The target is a DUF7352 domain-containing protein from Rhodococcus, possibly a single domain of it.

Target sequence: MTIRTRVHRTEIPITDETVQTLRGYRRAIAVAPSRRAPTECLEVWYECADIDEDMTVRFHVHGTGHPFTHDRINAPHVGTVFTHDSQLVWHVYAEYPVSEALQ

Starting nanobody, numbered sequentially along the chain: EVQLVESGGGVVQPGGSLRLSCVASRIIVSIRYMAWYRQTPGNQRDWLATISSDGNLAYADSVKGRFTVSRDNAKNTVYLQMNSLRPEDTALYYCRDIMKSYWGQGTLVTVSS

Structure prediction before any mutation:
Amino acid sequence: MTIRTRVHRTEIPITDETVQTLRGYRRAIAVAPSRRAPTECLEVWYECADIDEDMTVRFHVHGTGHPFTHDRINAPHVGTVFTHDSQLVWHVYAEYPVSEALQ
Amino acid sequence: EVQLVESGGGVVQPGGSLRLSCVASRIIVSIRYMAWYRQTPGNQRDWLATISSDGNLAYADSVKGRFTVSRDNAKNTVYLQMNSLRPEDTALYYCRDIMKSYWGQGTLVTVSS
Repeated sequence: MTIRTRVHRTEIPITDETVQTLRGYRRAIAVAPSRRAPTECLEVWYECADIDEDMTVRFHVHGTGHPFTHDRINAPHVGTVFTHDSQLVWHVYAEYPVSEALQ
Repeated sequence: EVQLVESGGGVVQPGGSLRLSCVASRIIVSIRYMAWYRQTPGNQRDWLATISSDGNLAYADSVKGRFTVSRDNAKNTVYLQMNSLRPEDTALYYCRDIMKSYWGQGTLVTVSS
């Protein structure tokens, strides 16, 4: 009856767009430089439900001052992260997820 | 899609200088962040320097003051000028289009007496 929820973590590269399939994904809640590879990747924490449903999530990473190339109405801001000895700044957005079963 | 080709590596004595080149297949003014990394066997790539399309520069502490990144838009080329080279600078050097995660094949720099 009760669906449990929890926080999970994934890693995305520092690139303008990354698509991932994440089980039970609801929303991204935090982002930080990757502890493994802080000049190549970010860690993203997300809330998810303990359900057997794969969700497609598109992440966007933008540098300060560069034009957006995606619709932000459907991609809430997750966080702003400093990398490369705090010399580079990334603004991270995650689109609302799409169920794999509905595709 | 961008293809990146590094060149200018070679053997140099400690204290010497080299200039690496990274030629891009697309106009580099549209590439928002170009960066240099280096890698030794068995290790992750180390970030060295970044140049943005608006000319902002960033350097890792280990190379600050010795290495200079620059670009020549007319030649679609990003450069890494390396001065005061040390044996620990021996590595395979890569350029990268950060936002697309494109890497070159690398150019080898060997600093030895």

All structures and binding outcomes here are computed predictions, with no affinity measurements behind them.

## Mutant 1: M99H

With M99H in the nanobody's CDR3, predicted affinity falls sharply. In the starting design, our first reference, M99 lies against target T15, D16, V61 and W90 and makes a backbone-to-backbone hydrogen bond with D16. The mutant has no reliable pose, but a rigid, polar imidazole is probably a poor replacement for a flexible, nonpolar chain beside valine and tryptophan.

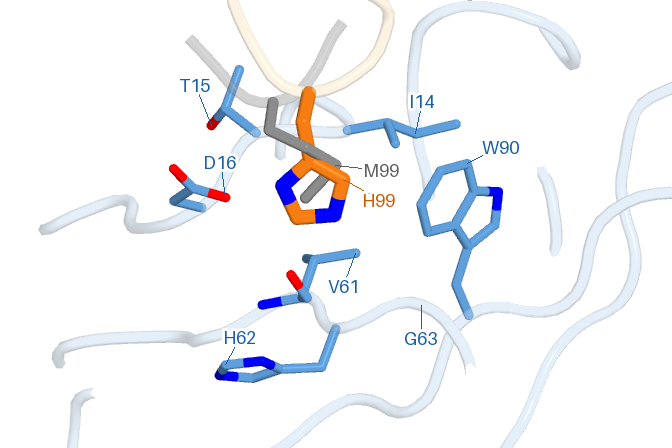
M99H, with the old side chain in gray, the new one in orange, and target residues including D16, V61 and W90 in blue. Dashes in these pictures mark polar contacts in a single prediction; the text goes by what most predictions agree on, which may be fewer bonds.

## Mutant 2: M99K

M99K is predicted to destabilize the complex severely, and again the binding mode is uncertain. Lysine keeps methionine's flexibility, so the likely problem is placing a charge against target V61 and W90. Having acidic D16 nearby evidently does not compensate.

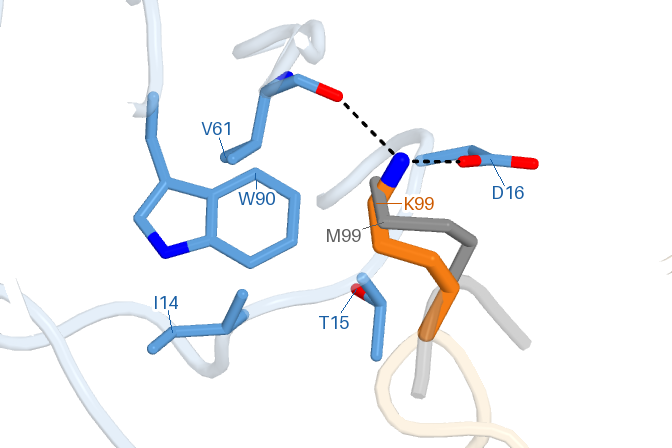
M99K beside target I14, T15, D16, V61 and W90.

## Mutant 3: Y33F, I98P, M99R

Combining Y33F in CDR1 with I98P and M99R in CDR3 makes the modelled interaction much weaker. In the reference, Y33 rests on target G63, H66 and W90 and hydrogen-bonds to H66, while I98 also touches W90. Phenylalanine lacks the hydroxyl, proline constrains the backbone, and arginine puts a charge at 99. With no dependable pose, any of them could be responsible.

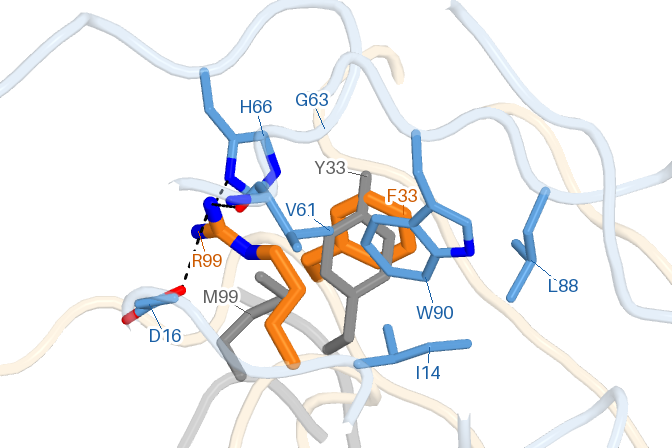
M99R and Y33F near target D16, V61, H66 and W90.

## Mutant 4: I31T, D54T, S101N

Predicted affinity rises with I31T, D54T and S101N, one in each CDR. Neither I31 nor D54 had a lasting target contact; now T31 grazes target H66, T54 sits against G65, and the unchanged binder S53 gains a hydrogen bond to H66. N101 only brushes target T15, as serine did. A closer fit along the G65–H66 loop may explain the gain, though no single substitution can be credited. This mutant becomes the reference.

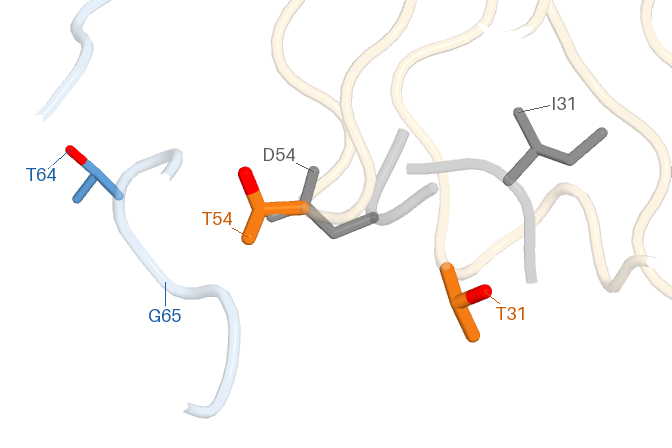
D54T and I31T with target T64 and G65.

## Mutant 5: Y33P, Y59W, M99F

Y33P, Y59W and M99F together are predicted to destabilize the complex greatly, leaving no trustworthy pose. Proline removes the ring that covered target G63 and W90. Phenylalanine is hydrophobic but may be too broad for the M99 site, which in this reference includes target I14. Tryptophan adds bulk at 59, a CDR2 residue whose backbone bonds to target Q87. Their effects cannot be separated.

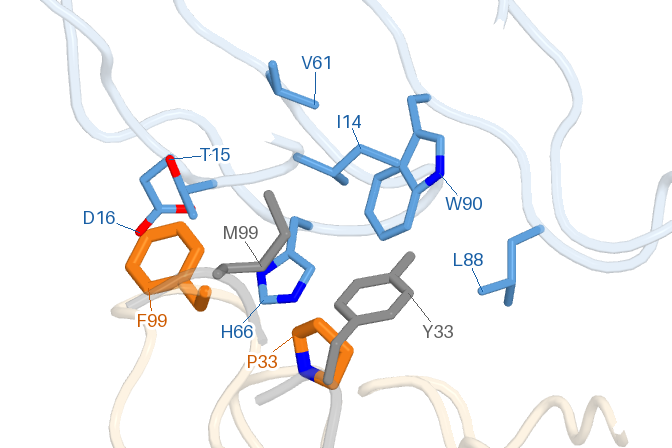
M99F and Y33P, laid onto the earlier design's pose, near target V61, H66 and W90.

## Mutant 6: Y33M, R96K, N101H

The modelled interaction becomes far weaker with Y33M, R96K and N101H. M33 keeps target W90 and trades G63 for H66, while K96 in CDR3 preserves arginine's salt bridge to E40. H101 even gains packing on target T15 and a hydrogen bond to the I14 backbone, and binder I98 meets W90. However, the binder's framework Y37 loses its packing on E40, and its A58 slips off L88. Those losses, or the missing ring at 33, may outweigh the additions.

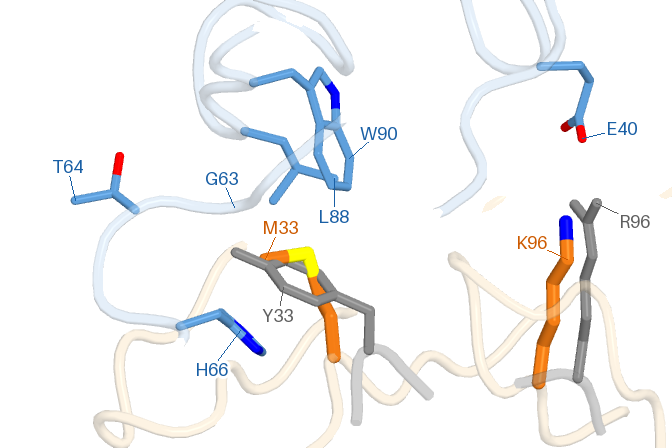
Y33M and R96K with target E40, G63, H66 and W90.

## Mutant 7: A58P

A58P in CDR2 makes predicted affinity fall steeply. Proline lies on target Q87 and L88 just as alanine did, and binder Y33 picks up L88. The bigger change is elsewhere: binder Y37 and R96 both switch to the backbone of target T39, giving up their hydrogen bond, packing and salt bridge with E40. Losing E40 seems a likelier explanation than a poor local fit for proline.

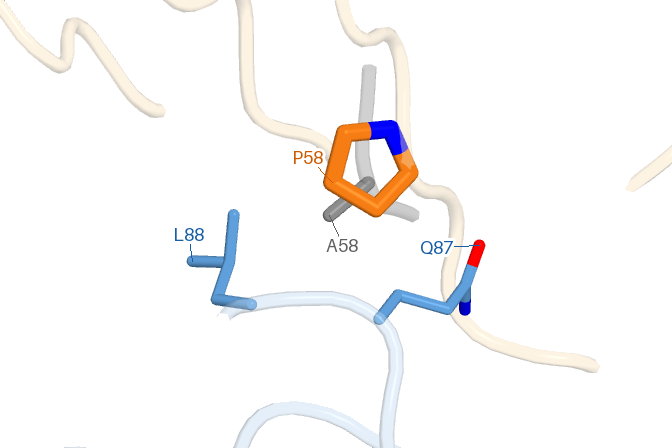
A58P against target Q87 and L88.

## Mutant 8: L57I, K100R, N101D

With L57I in CDR2 and K100R and N101D in CDR3, the modelled interaction gets weaker. Residue 57 still skims target Q87, arginine retains lysine's salt bridge to D16, and residue 101 stays in marginal contact with T15. Binder T54 does lose target G65. An added negative charge near the D16 loop could be unfavorable, but the contacts do not settle the cause.

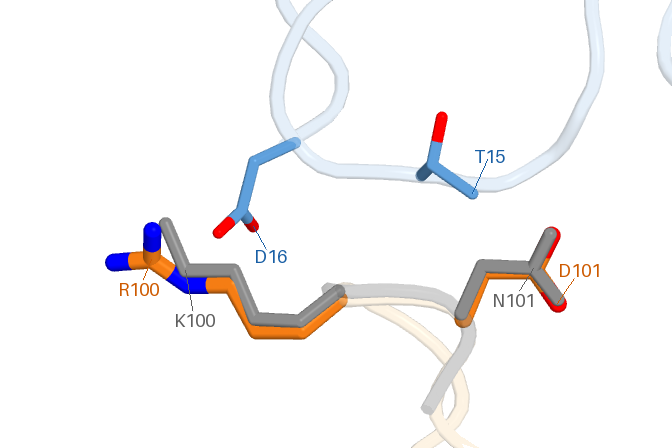
K100R and N101D beside target T15 and D16.

## Mutant 9: I98V

Trimming one carbon from CDR3 with I98V is predicted to stabilize the complex. Both side chains make only glancing contact with target I14 and T15, so little changes locally. Over in CDR2, N56 gains a hydrogen bond to the target Q87 backbone, perhaps because the smaller residue lets the nanobody settle differently. V98 is carried into the new reference.

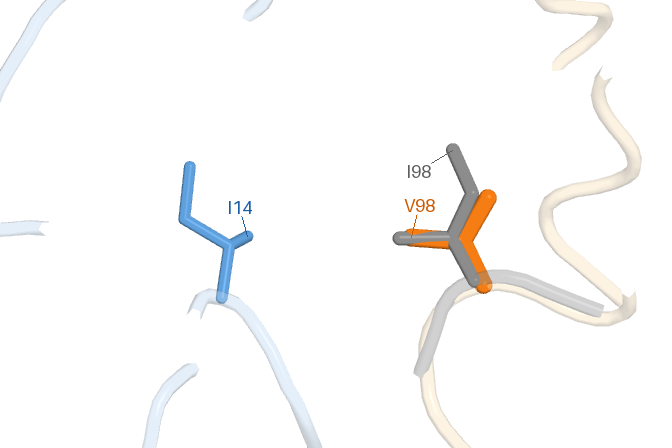
I98V next to target I14.

## Mutant 10: N56Q

N56Q leaves predicted affinity essentially unchanged. The longer amide loses the hydrogen bond to the target Q87 backbone and finds no stable replacement. That bond therefore appears dispensable, and is a doubtful explanation for the previous gain. The reference keeps N56.

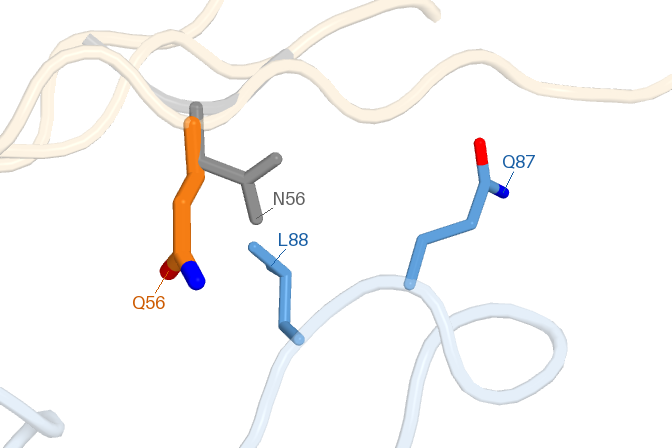
N56Q near target Q87 and L88.

## Mutant 11: T50S, Y59I, K100R

Predicted affinity falls a long way with T50S, Y59I and K100R, and the pose is unresolved. In CDR2, serine removes a methyl from T50, which leaned on target L88, and β-branched isoleucine might disturb the backbone bond from 59 to Q87. R100 could still pair with target D16 in mutant 8, although that mutant also fared worse, so none of the three is cleared.

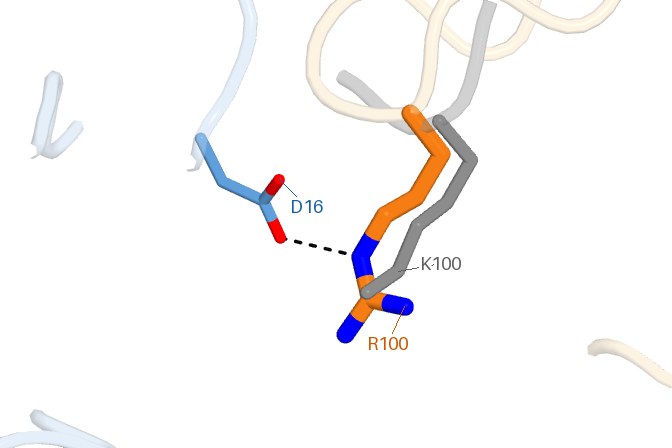
K100R with target D16.

## Mutant 12: M99L

The modelled interaction is about as strong with M99L as without it. Leucine keeps target I14, T15, D16 and W90, along with the backbone hydrogen bond, and only falls short of V61. Set against histidine and lysine, this suggests that the site needs a medium-sized aliphatic chain more than methionine specifically. The reference retains M99.

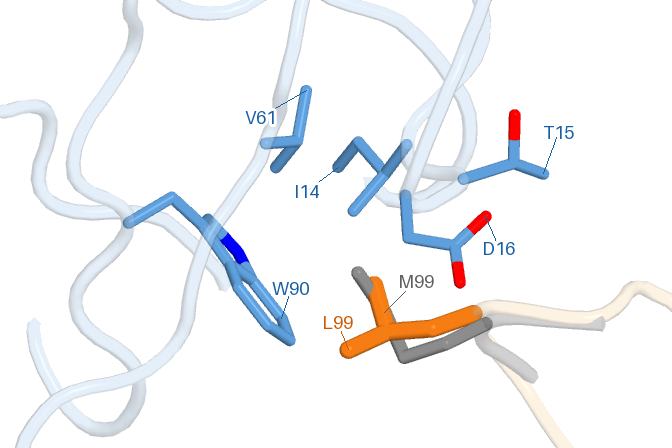
M99L among target I14, T15, D16, V61 and W90.

## Mutant 13: T31K, V98I, M99R

T31K, V98I and M99R are predicted to destabilize the complex heavily. No convincing pose emerges. Lysine replaces a threonine that only grazed target H66, and V98I undoes an earlier gain. Arginine in the nonpolar site beside target V61 and W90 is the main suspect by analogy with M99K, though it is not tested alone.

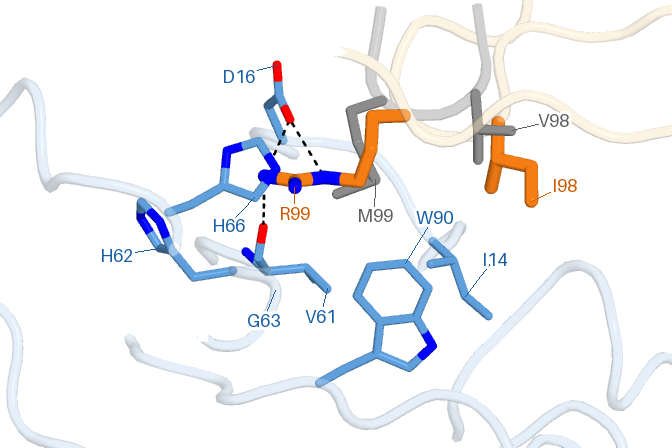
M99R and V98I near target I14, D16, V61 and W90.

## Mutant 14: A58P

Introducing A58P again, now alongside V98, leaves predicted affinity about level, and the reference stands. Proline adds target H84 to alanine's contacts with Q87 and L88, and binder Y33 gains H66. In exchange, binder T54 leaves G65 and Y59 loses its backbone bond to Q87. Unlike in mutant 7, no E40 contact is lost, so the effect of proline seems to depend on how the rest of the nanobody sits.

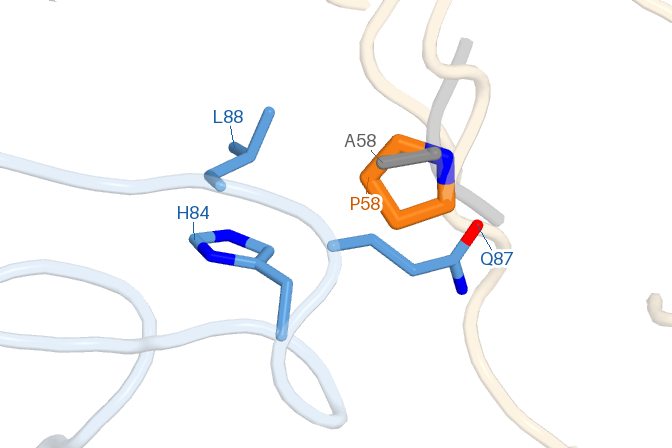
A58P against target H84, Q87 and L88.

## Mutant 15: Y59F

Y59F is predicted neither to stabilize nor to destabilize the complex appreciably. Residue 59 binds target Q87 through its backbone, so that bond survives removal of the hydroxyl. Binder N56 loses its own bond to Q87, again at little apparent cost. Y59 stays in the reference.

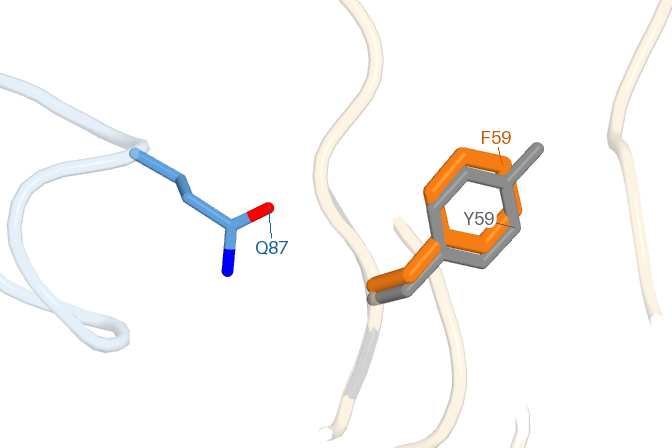
Y59F beside target Q87.

## Mutant 16: N56Q, L57H, A58P

With the adjacent CDR2 substitutions N56Q, L57H and A58P, the modelled interaction gets stronger. Q56 packs against target Q87 in place of asparagine's hydrogen bond, H57 touches Q87 as lightly as leucine did, and P58 spans H84, Q87 and L88. As in mutant 14, binder Y33 gains H66, while the T54–G65 contact and the Y59–Q87 bond disappear. In addition, the binder's framework K64 forms a salt bridge with target D85.

N56Q and A58P were each neutral on this reference, so the gain may come from L57H or from the combination, possibly through that salt bridge. All three are kept.

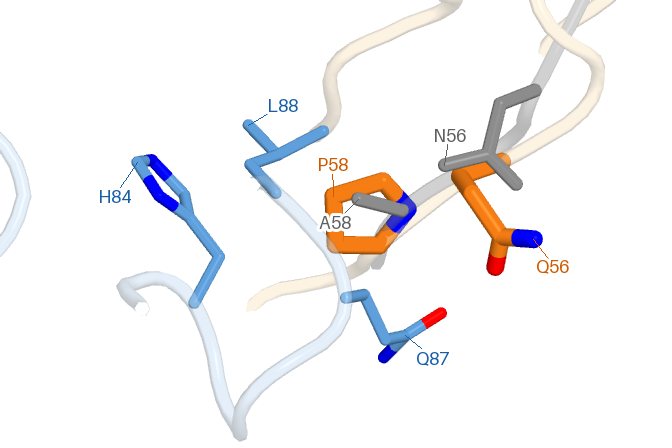
A58P and N56Q with target H84, Q87 and L88.

## The resulting design

Mutant 16 is the best overall, with a confidently modelled interface and predicted affinity far above the start. It carries I31T, D54T, N56Q, L57H, A58P, I98V and S101N.

Final sequence: EVQLVESGGGVVQPGGSLRLSCVASRIIVSTRYMAWYRQTPGNQRDWLATISSTGQHPYADSVKGRFTVSRDNAKNTVYLQMNSLRPEDTALYYCRDVMKNYWGQGTLVTVSS

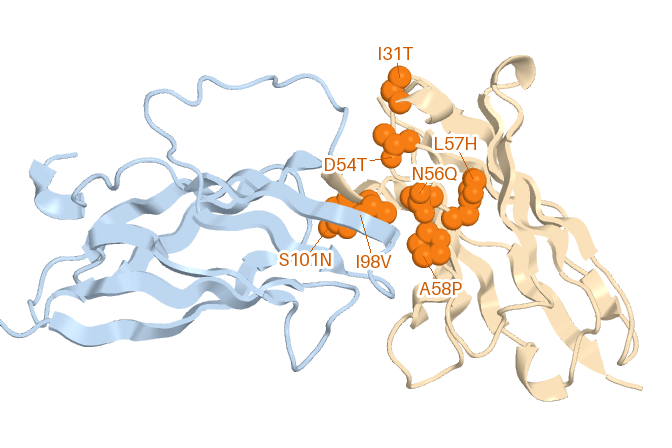
The whole final complex, with the target in pale blue, the binder in pale orange and side chains that differ from the start as orange spheres.

## What this target wants

The predictions favor methionine or leucine at binder position 99, covering target I14, T15 and W90 and bonding through its backbone to D16. Histidine and lysine are strongly disfavored there, and arginine and phenylalanine appear only in mutants that fared badly. Next door, valine is preferred to isoleucine at 98.

The best models keep Y33 over target G63, H66 and W90, with S53 hydrogen-bonded to H66. Every replacement of Y33 accompanies a large predicted loss, though none is isolated. Three basic binder residues meet the target's acids: K100 with D16, R96 with E40 and K64 with D85. Binder Y37 also holds E40, and changes that loosen this grip look best avoided.

Around target H84, Q87 and L88, the predictions favor close packing from binder W47, T50, Q56 and P58, while individual hydrogen bonds to Q87 seem expendable. Proline at 58 is conditional: it is predicted to be costly in one background, neutral with V98, and part of a gain when Q56 and H57 join it.